Designing a minibinder against a sigma-70 region 4 domain protein

The target is an RNA polymerase sigma-70 region 4 domain-containing protein from Candidatus Jorgensenbacteria, and the sequence used may be just one domain of it. Its binding site is mostly helical, with nonpolar residues such as F21, I25, F36, L37, L53, F81 and L89 alongside basic ones such as R52, K60 and R93.

Target sequence: MSKTSRKNFDGEFRKEIWKVFWAEIARARKTGPAGFLSRFLTEEERIVLEKRLAALYFLKRGESLRETGKKADVAKKTVIFIKRGLKQLNYKRRVYSKTPGKSKLKQ

The binder is a helical protein of 76 residues.

Starting design: SREAIRYAIIAIAFAPIVAGNPDEANSEFTRLLRDDMTIQLMEYRKSASGPEAELIDAAISQLLALAEEEEEEEEQ

Backbone model:
Amino acid sequence: MSKTSRKNFDGEFRKEIWKVFWAEIARARKTGPAGFLSRFLTEEERIVLEKRLAALYFLKRGESLRETGKKADVAKKTVIFIKRGLKQLNYKRRVYSKTPGKSKLKQ
Amino acid sequence: SREAIRYAIIAIAFAPIVAGNPDEANSEFTRLLRDDMTIQLMEYRKSASGPEAELIDAAISQLLALAEEEEEEEEQ
Repeated sequence: MSKTSRKNFDGEFRKEIWKVFWAEIARARKTGPAGFLSRFLTEEERIVLEKRLAALYFLKRGESLRETGKKADVAKKTVIFIKRGLKQLNYKRRVYSKTPGKSKLKQ
Repeated sequence: SREAIRYAIIAIAFAPIVAGNPDEANSEFTRLLRDDMTIQLMEYRKSASGPEAELIDAAISQLLALAEEEEEEEEQ
């Protein structure tokens, strides 16, 4: 019995997929982050992303949940999620900084 | 999920694209995008396992490293 699909994903096939992906990234370098994202996101995904970025922008500036939701045109639940995500991000960055040795130690 | 894997791939590509566009590396758009991707991936990680979780973890680590590098530059 062969398990080719799983082995393909976890082995040599993953290497080939990454080579194709990096070739596409090399092509995208001339267009920058925005141009790259427009190539990989659908129109719907891009609109949702833009609203999330706006919400993040206003939250970082200290706007209230209500004002952020109104200005970014997102539901209050989404604003709350993003705000909680910011707290988690700050915590994870602290943990990452406190364990710098994994990659540096192998140098 | 398929959406989580797609987002992880985009996040992994983000760092070299930023490196190739230094004028955009310190932009507020680039910082917001980096943070948004990290937040979304952290949420997807909660329900991920196996190869999906490994990919998401790699993407998060790359984004965290990019953020740490940028913080050091701002302090100087």

All structures and binding outcomes described here are computer predictions, not measurements. Every replacement is made in the binder, on the best design so far.

1. Problem: Binder S61, in helix 4, only grazes target Y96. What does S61R do? Solution: It is predicted to be harmless but brings no gain, so the starting design stays. The arginine finds no lasting partner, which suggests that this position contributes little.

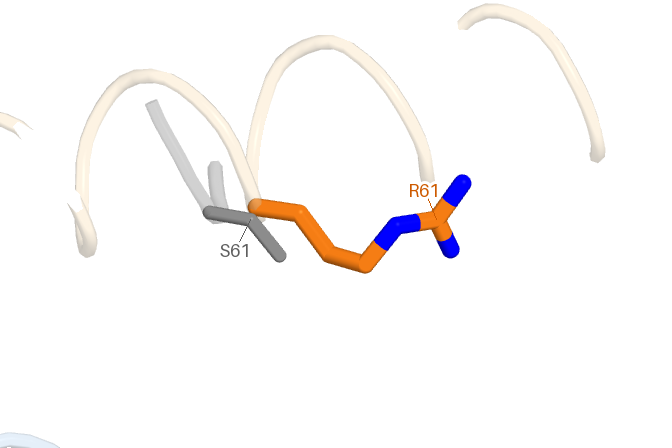
The S61R site, with no target residue near enough to draw; close-ups show old side chains in gray, new ones in orange and target residues in blue. Dashes in these pictures mark polar contacts in a single prediction; a bond that most other predictions lack is treated as absent in the text.

2. Problem: Binder I39, in helix 3, rests against target F81, G85 and L86. How does the isomeric replacement I39L fare? Solution: The modelled interface deteriorates, and isoleucine stays. Leucine keeps G85 but trades F81 and L86 for L56 and L89, while binder Y7 loses its hydrogen bond to target R52. Shape probably matters here as well as hydrophobicity.

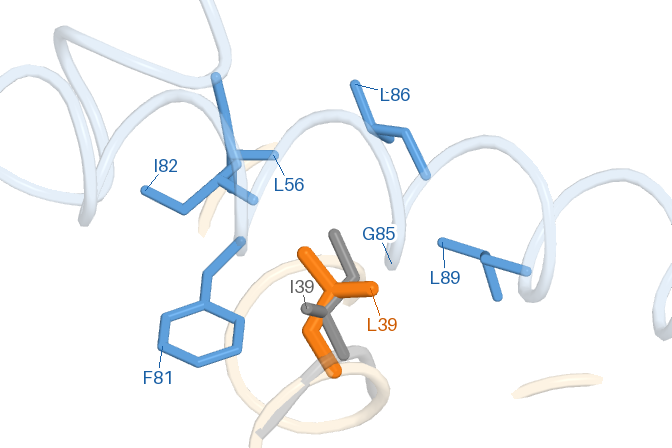
I39L among target L56, F81, G85, L86 and L89.

3. Problem: Binder E24, in helix 2, leans on target P33. What follows when E24G removes its side chain? Solution: The prediction is essentially unchanged, and the replacement is not kept. Glycine makes no persistent contact, so the touch on target P33 seems dispensable.

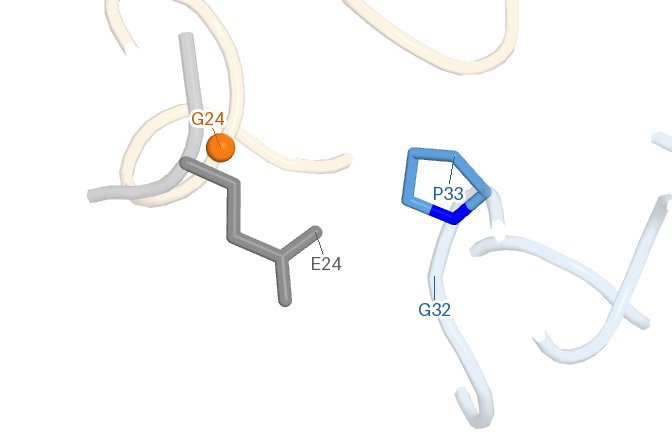
E24G beside target G32 and P33.

4. Problem: Binder I12, in helix 1, lies against target W22. Does I12A make a difference? Solution: It is predicted to be harmless, with no advantage to carry forward. The W22 contact disappears, while binder I17 picks up target R29. Either the lost contact is worth little or the new one offsets it.

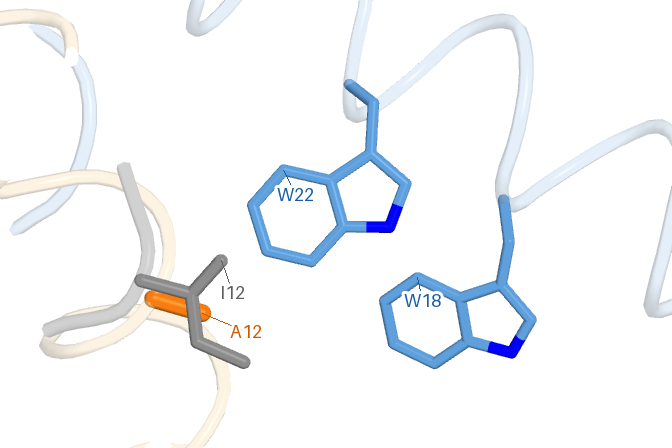
I12A near target W18 and W22.

5. Problem: Binder P16, in helix 1, touches target I25. What comes of P16R? Solution: The modelled interface holds level, so proline remains. Arginine lies against target W22 instead, and binder V18, L33 and M37 gain contacts with target P33, L53 and L37, respectively. Extra contacts evidently need not mean a better prediction.

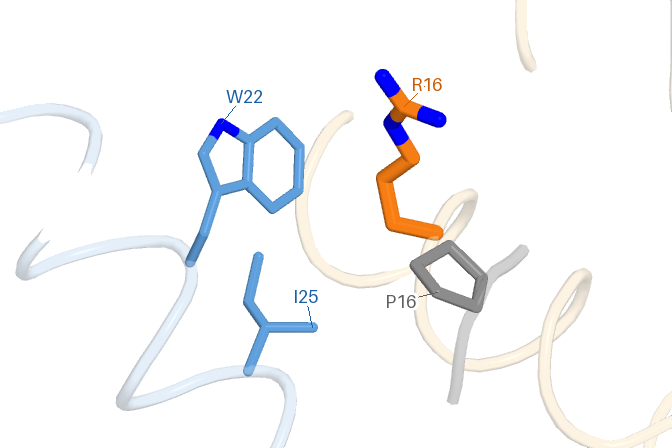
P16R with target W22 and I25.

6. Problem: Binder A13, in helix 1, meets target F21, I25 and F36. Binder D36, in helix 3, touches target L53 and forms a salt bridge with R52, and binder E68, in helix 4, rests on target Y96. What does A13S+D36M+E68T do? Solution: The set is predicted to be harmless overall and is not adopted. S13 keeps only I25, M36 contacts R52, L53 and I82 without the salt bridge, and T68 touches Y96 and S97. Binder Q40 takes over from binder Y7 in hydrogen bonding to target R52. Gains and losses may cancel, but the individual effects cannot be separated.

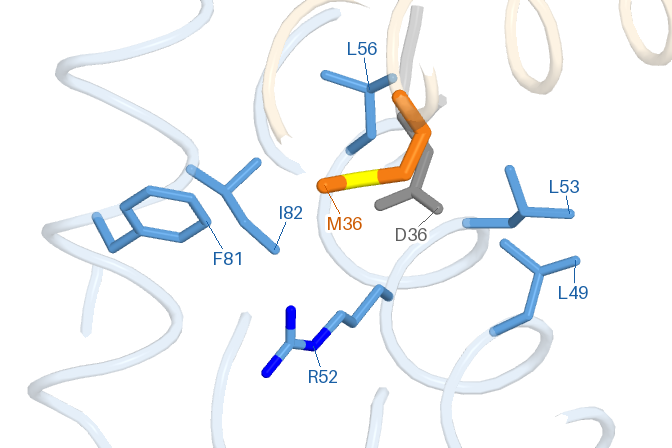
D36M amid target L49, R52, L53, L56, F81 and I82.

7. Problem: Binder E43, in helix 3, sits against target F81. What happens when E43Q removes its charge? Solution: Predicted binding stays about the same, and glutamate is retained. Glutamine still touches F81, although binder I39 loses its own contact with that ring. The charge appears unimportant.

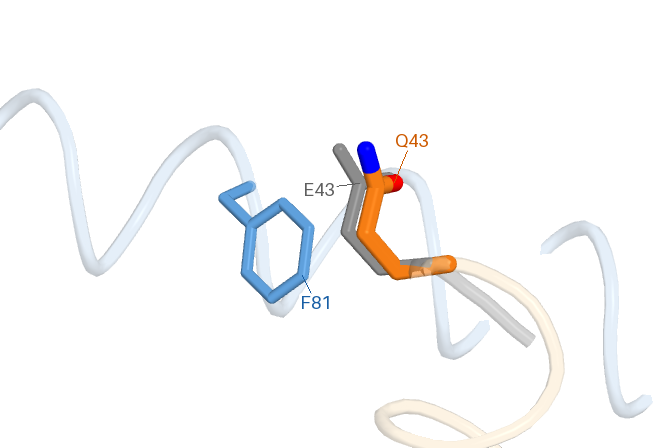
E43Q next to target F81.

8. Problem: Binder T38, in helix 3, contacts target L89. What is the effect of T38S, which removes a methyl group? Solution: The modelled interface improves, and this becomes the best design so far. Serine touches the same L89, so the contacts do not explain the gain. Losing threonine's branch may ease the fit or suit the helix better.

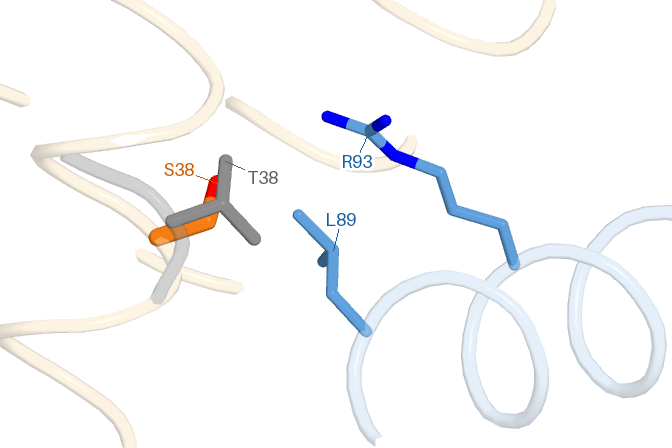
T38S with target L89 and R93.

9. Problem: Binder L33, in helix 3, lies against target L37 and L49. How does the shorter side chain of L33V fare? Solution: It is predicted to be helpful and is carried forward with T38S. Valine keeps L37 and exchanges L49 for L53. Binder F14 gains target L37, and binder V18 and N21 gain target P33. The smaller residue may let its neighbors settle closer to this nonpolar surface.

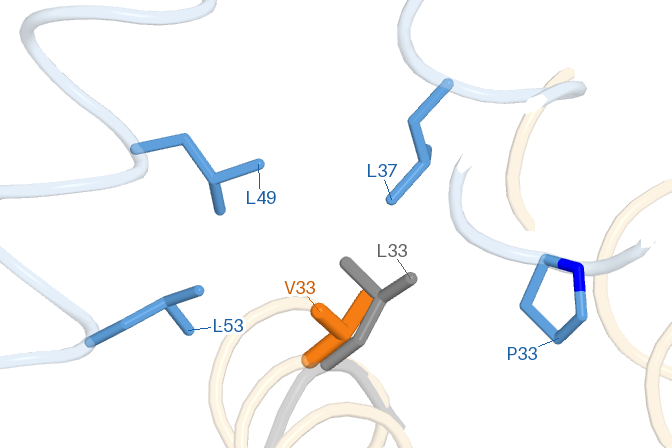
L33V among target P33, L37, L49 and L53.

10. Problem: Binder A13 now touches target F36. Binder N21, in a loop, touches target P33 and hydrogen bonds to the backbone of R29. Binder L64, in helix 4, meets target K92, R93 and Y96. What results from A13G+N21D+L64F? Solution: The modelled interface improves, and all three replacements enter the best design so far. G13 only brushes F21, I25 and F36, D21 has no stable partner, and binder I10 loses target F36. F64 keeps the leucine's partners and adds target L89, which binder I39 also gains. An aromatic ring plausibly suits the tyrosine and long basic side chains there, but no single replacement can be credited.

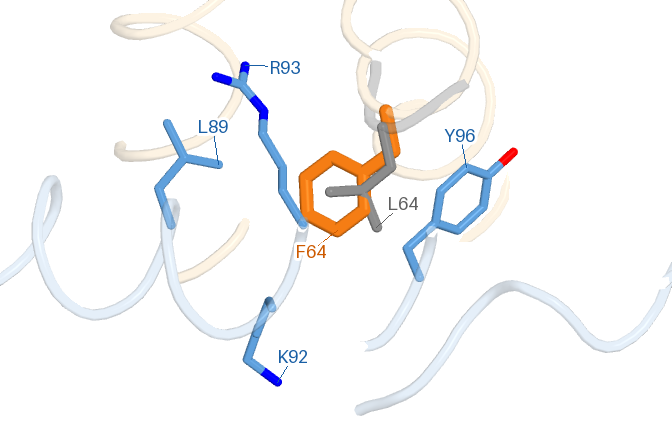
L64F with target L89, K92, R93 and Y96.

11. Problem: Binder I17, in helix 1, nestles among target I25, A28, G32, P33 and F36. What does the polar replacement I17N do? Solution: It is predicted to be harmful and is dropped. Asparagine touches R29 and G32 and hydrogen bonds to the G32 backbone, but gives up the other partners. Binder P16 gains target R29, while binder F29 loses target A34. The hydrogen bond apparently cannot repay the lost nonpolar packing.

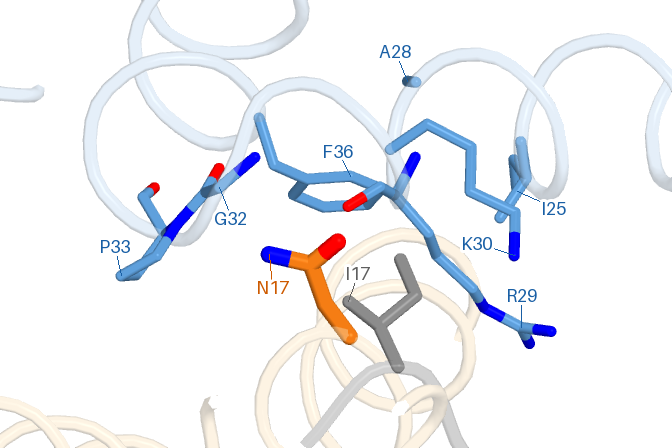
I17N with target I25, A28, R29, G32, P33 and F36.

12. Problem: In helix 3, binder R34 lies near the like charge of target R93, and binder E43 touches target F81. Binder A65, in helix 4, just skims target Y96. How does R34A+E43D+A65E perform? Solution: Together they are predicted to be harmless, and the best design so far stands. A34 removes the like-charge pairing, D43 keeps F81, and E65 rests on Y96 and hydrogen bonds to it. Meanwhile binder I17 loses target G32, and binder D36 loses target L53. These losses may offset any local benefit.

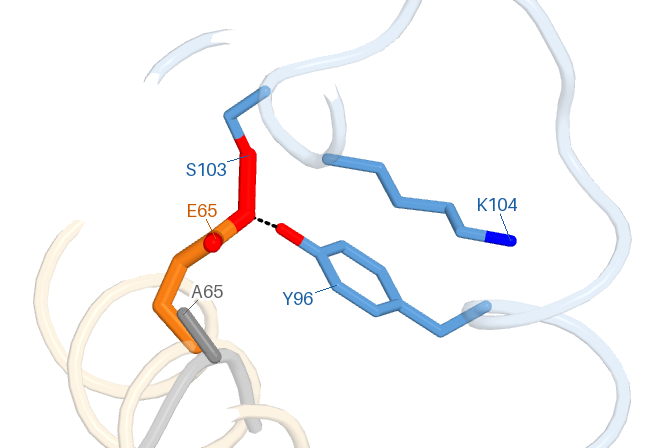
A65E near target Y96, S103 and K104.

13. Problem: Binder I17 still contacts target I25, A28, G32, P33 and F36. What about I17A, which is nonpolar but small? Solution: The modelled interface deteriorates, so isoleucine stays. Alanine reaches only F36. Taken with I17N, this suggests that the position needs both nonpolar character and enough bulk to span the patch.

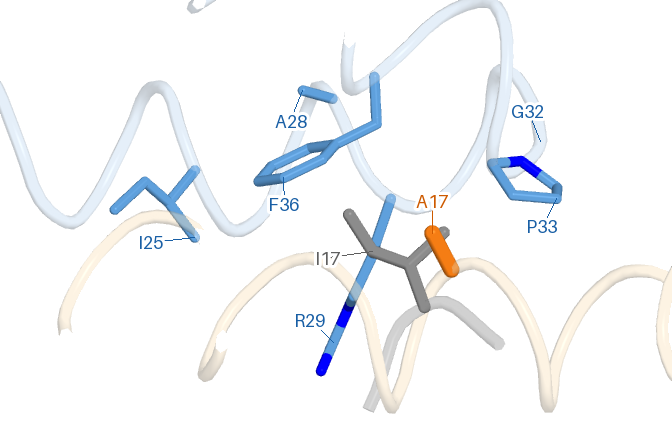
I17A with target I25, A28, G32, P33 and F36.

14. Problem: Binder R31, in helix 3, has no lasting contact with the target. Does R31L matter? Solution: The replacement is predicted to be harmful and is discarded. Leucine has no partner either, and binder E68 even gains a salt bridge with target K102. The contacts leave this result unexplained.

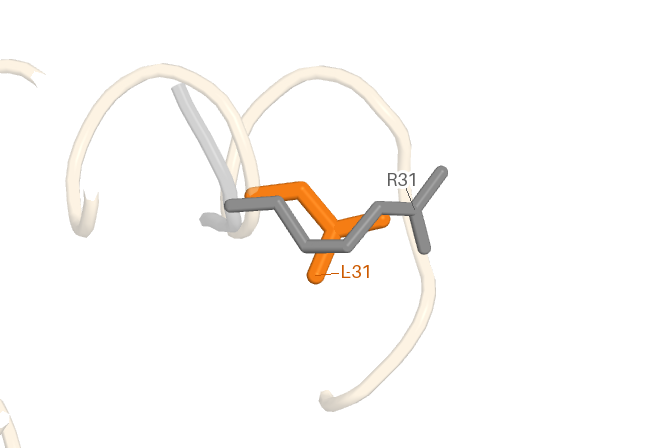
The R31L site, with no target residue close enough to draw.

15. Problem: Binder D35, in helix 3, forms salt bridges with target K60 and R93 and touches L89. What is the outcome of D35W? Solution: The modelled interface deteriorates sharply, and aspartate is kept. The binder can no longer be placed reliably, so no new contacts can be described. Tryptophan cannot form those salt bridges and may also be too large for the space.

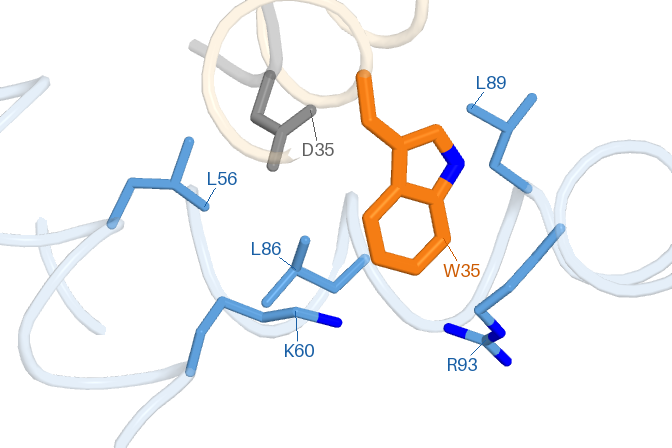
D35W with target L56, K60, L86, L89 and R93.

16. Problem: Binder V33 sits against target L37 and L53. What happens when V33I adds one carbon? Solution: This is predicted to be harmful, and valine remains. Isoleucine has the same partners, but binder I17 loses target A28 and binder F29 loses target L37. Since valine also outdid leucine, the larger side chains probably hold the surrounding surfaces apart.

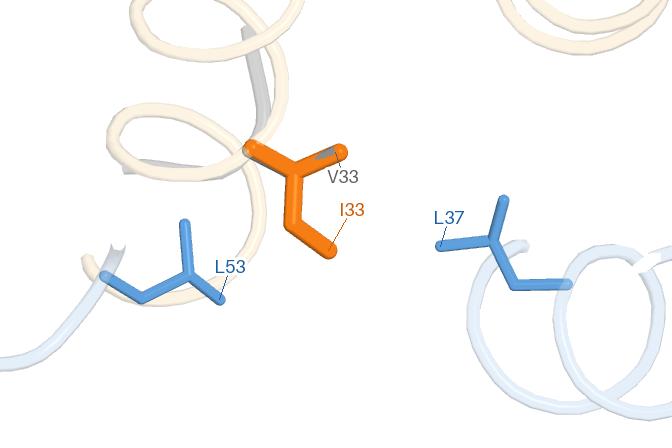
V33I beside target L37 and L53.

17. Problem: Binder E28, in helix 3, rests on target Y57. How does E28W fare? Solution: The modelled interface deteriorates, and glutamate is retained. Tryptophan makes only a glancing contact with Y57. It may fit poorly, and it removes a negative charge near target R61, which formed a salt bridge with E28 in the starting design.

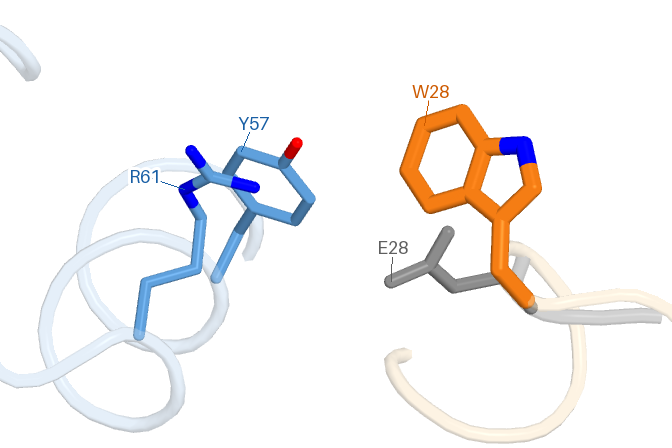
E28W with target Y57 and R61.

The best design overall is design 10, carrying A13G+N21D+L33V+T38S+L64F. It is predicted to bind far better than the starting design, and its interface is modelled with confidence.

Final design: SREAIRYAIIAIGFAPIVAGDPDEANSEFTRLVRDDMSIQLMEYRKSASGPEAELIDAAISQLFALAEEEEEEEEQ

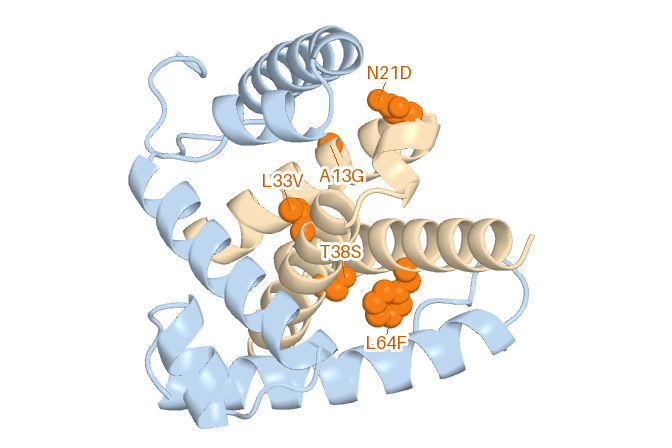
The final complex, with the target in pale blue, the binder in pale orange and side chains that differ from the start as orange spheres.

What does this target want from a binder? The predictions favor closely fitted nonpolar side chains: isoleucine at binder position 17 against target I25, P33 and F36, valine at 33 against target L37 and L53, and isoleucine at 39 against target F81, G85 and L86. They also favor aspartate at binder position 35, paired with target K60 and R93, and serine over threonine at 38, beside target L89. Phenylalanine at 64, against target L89, K92, R93 and Y96, is supported only in company with binder G13 and D21. Binder R6 and D36 form further salt bridges, with target E45 and R52, though neither was tested alone.

Binder positions 12, 16, 24, 43 and 61 tolerate the replacements tried. The predictions argue against a small or polar residue at binder position 17, anything larger than valine at 33, leucine at 31 or 39, and tryptophan in place of the acid at 28 or, above all, at 35.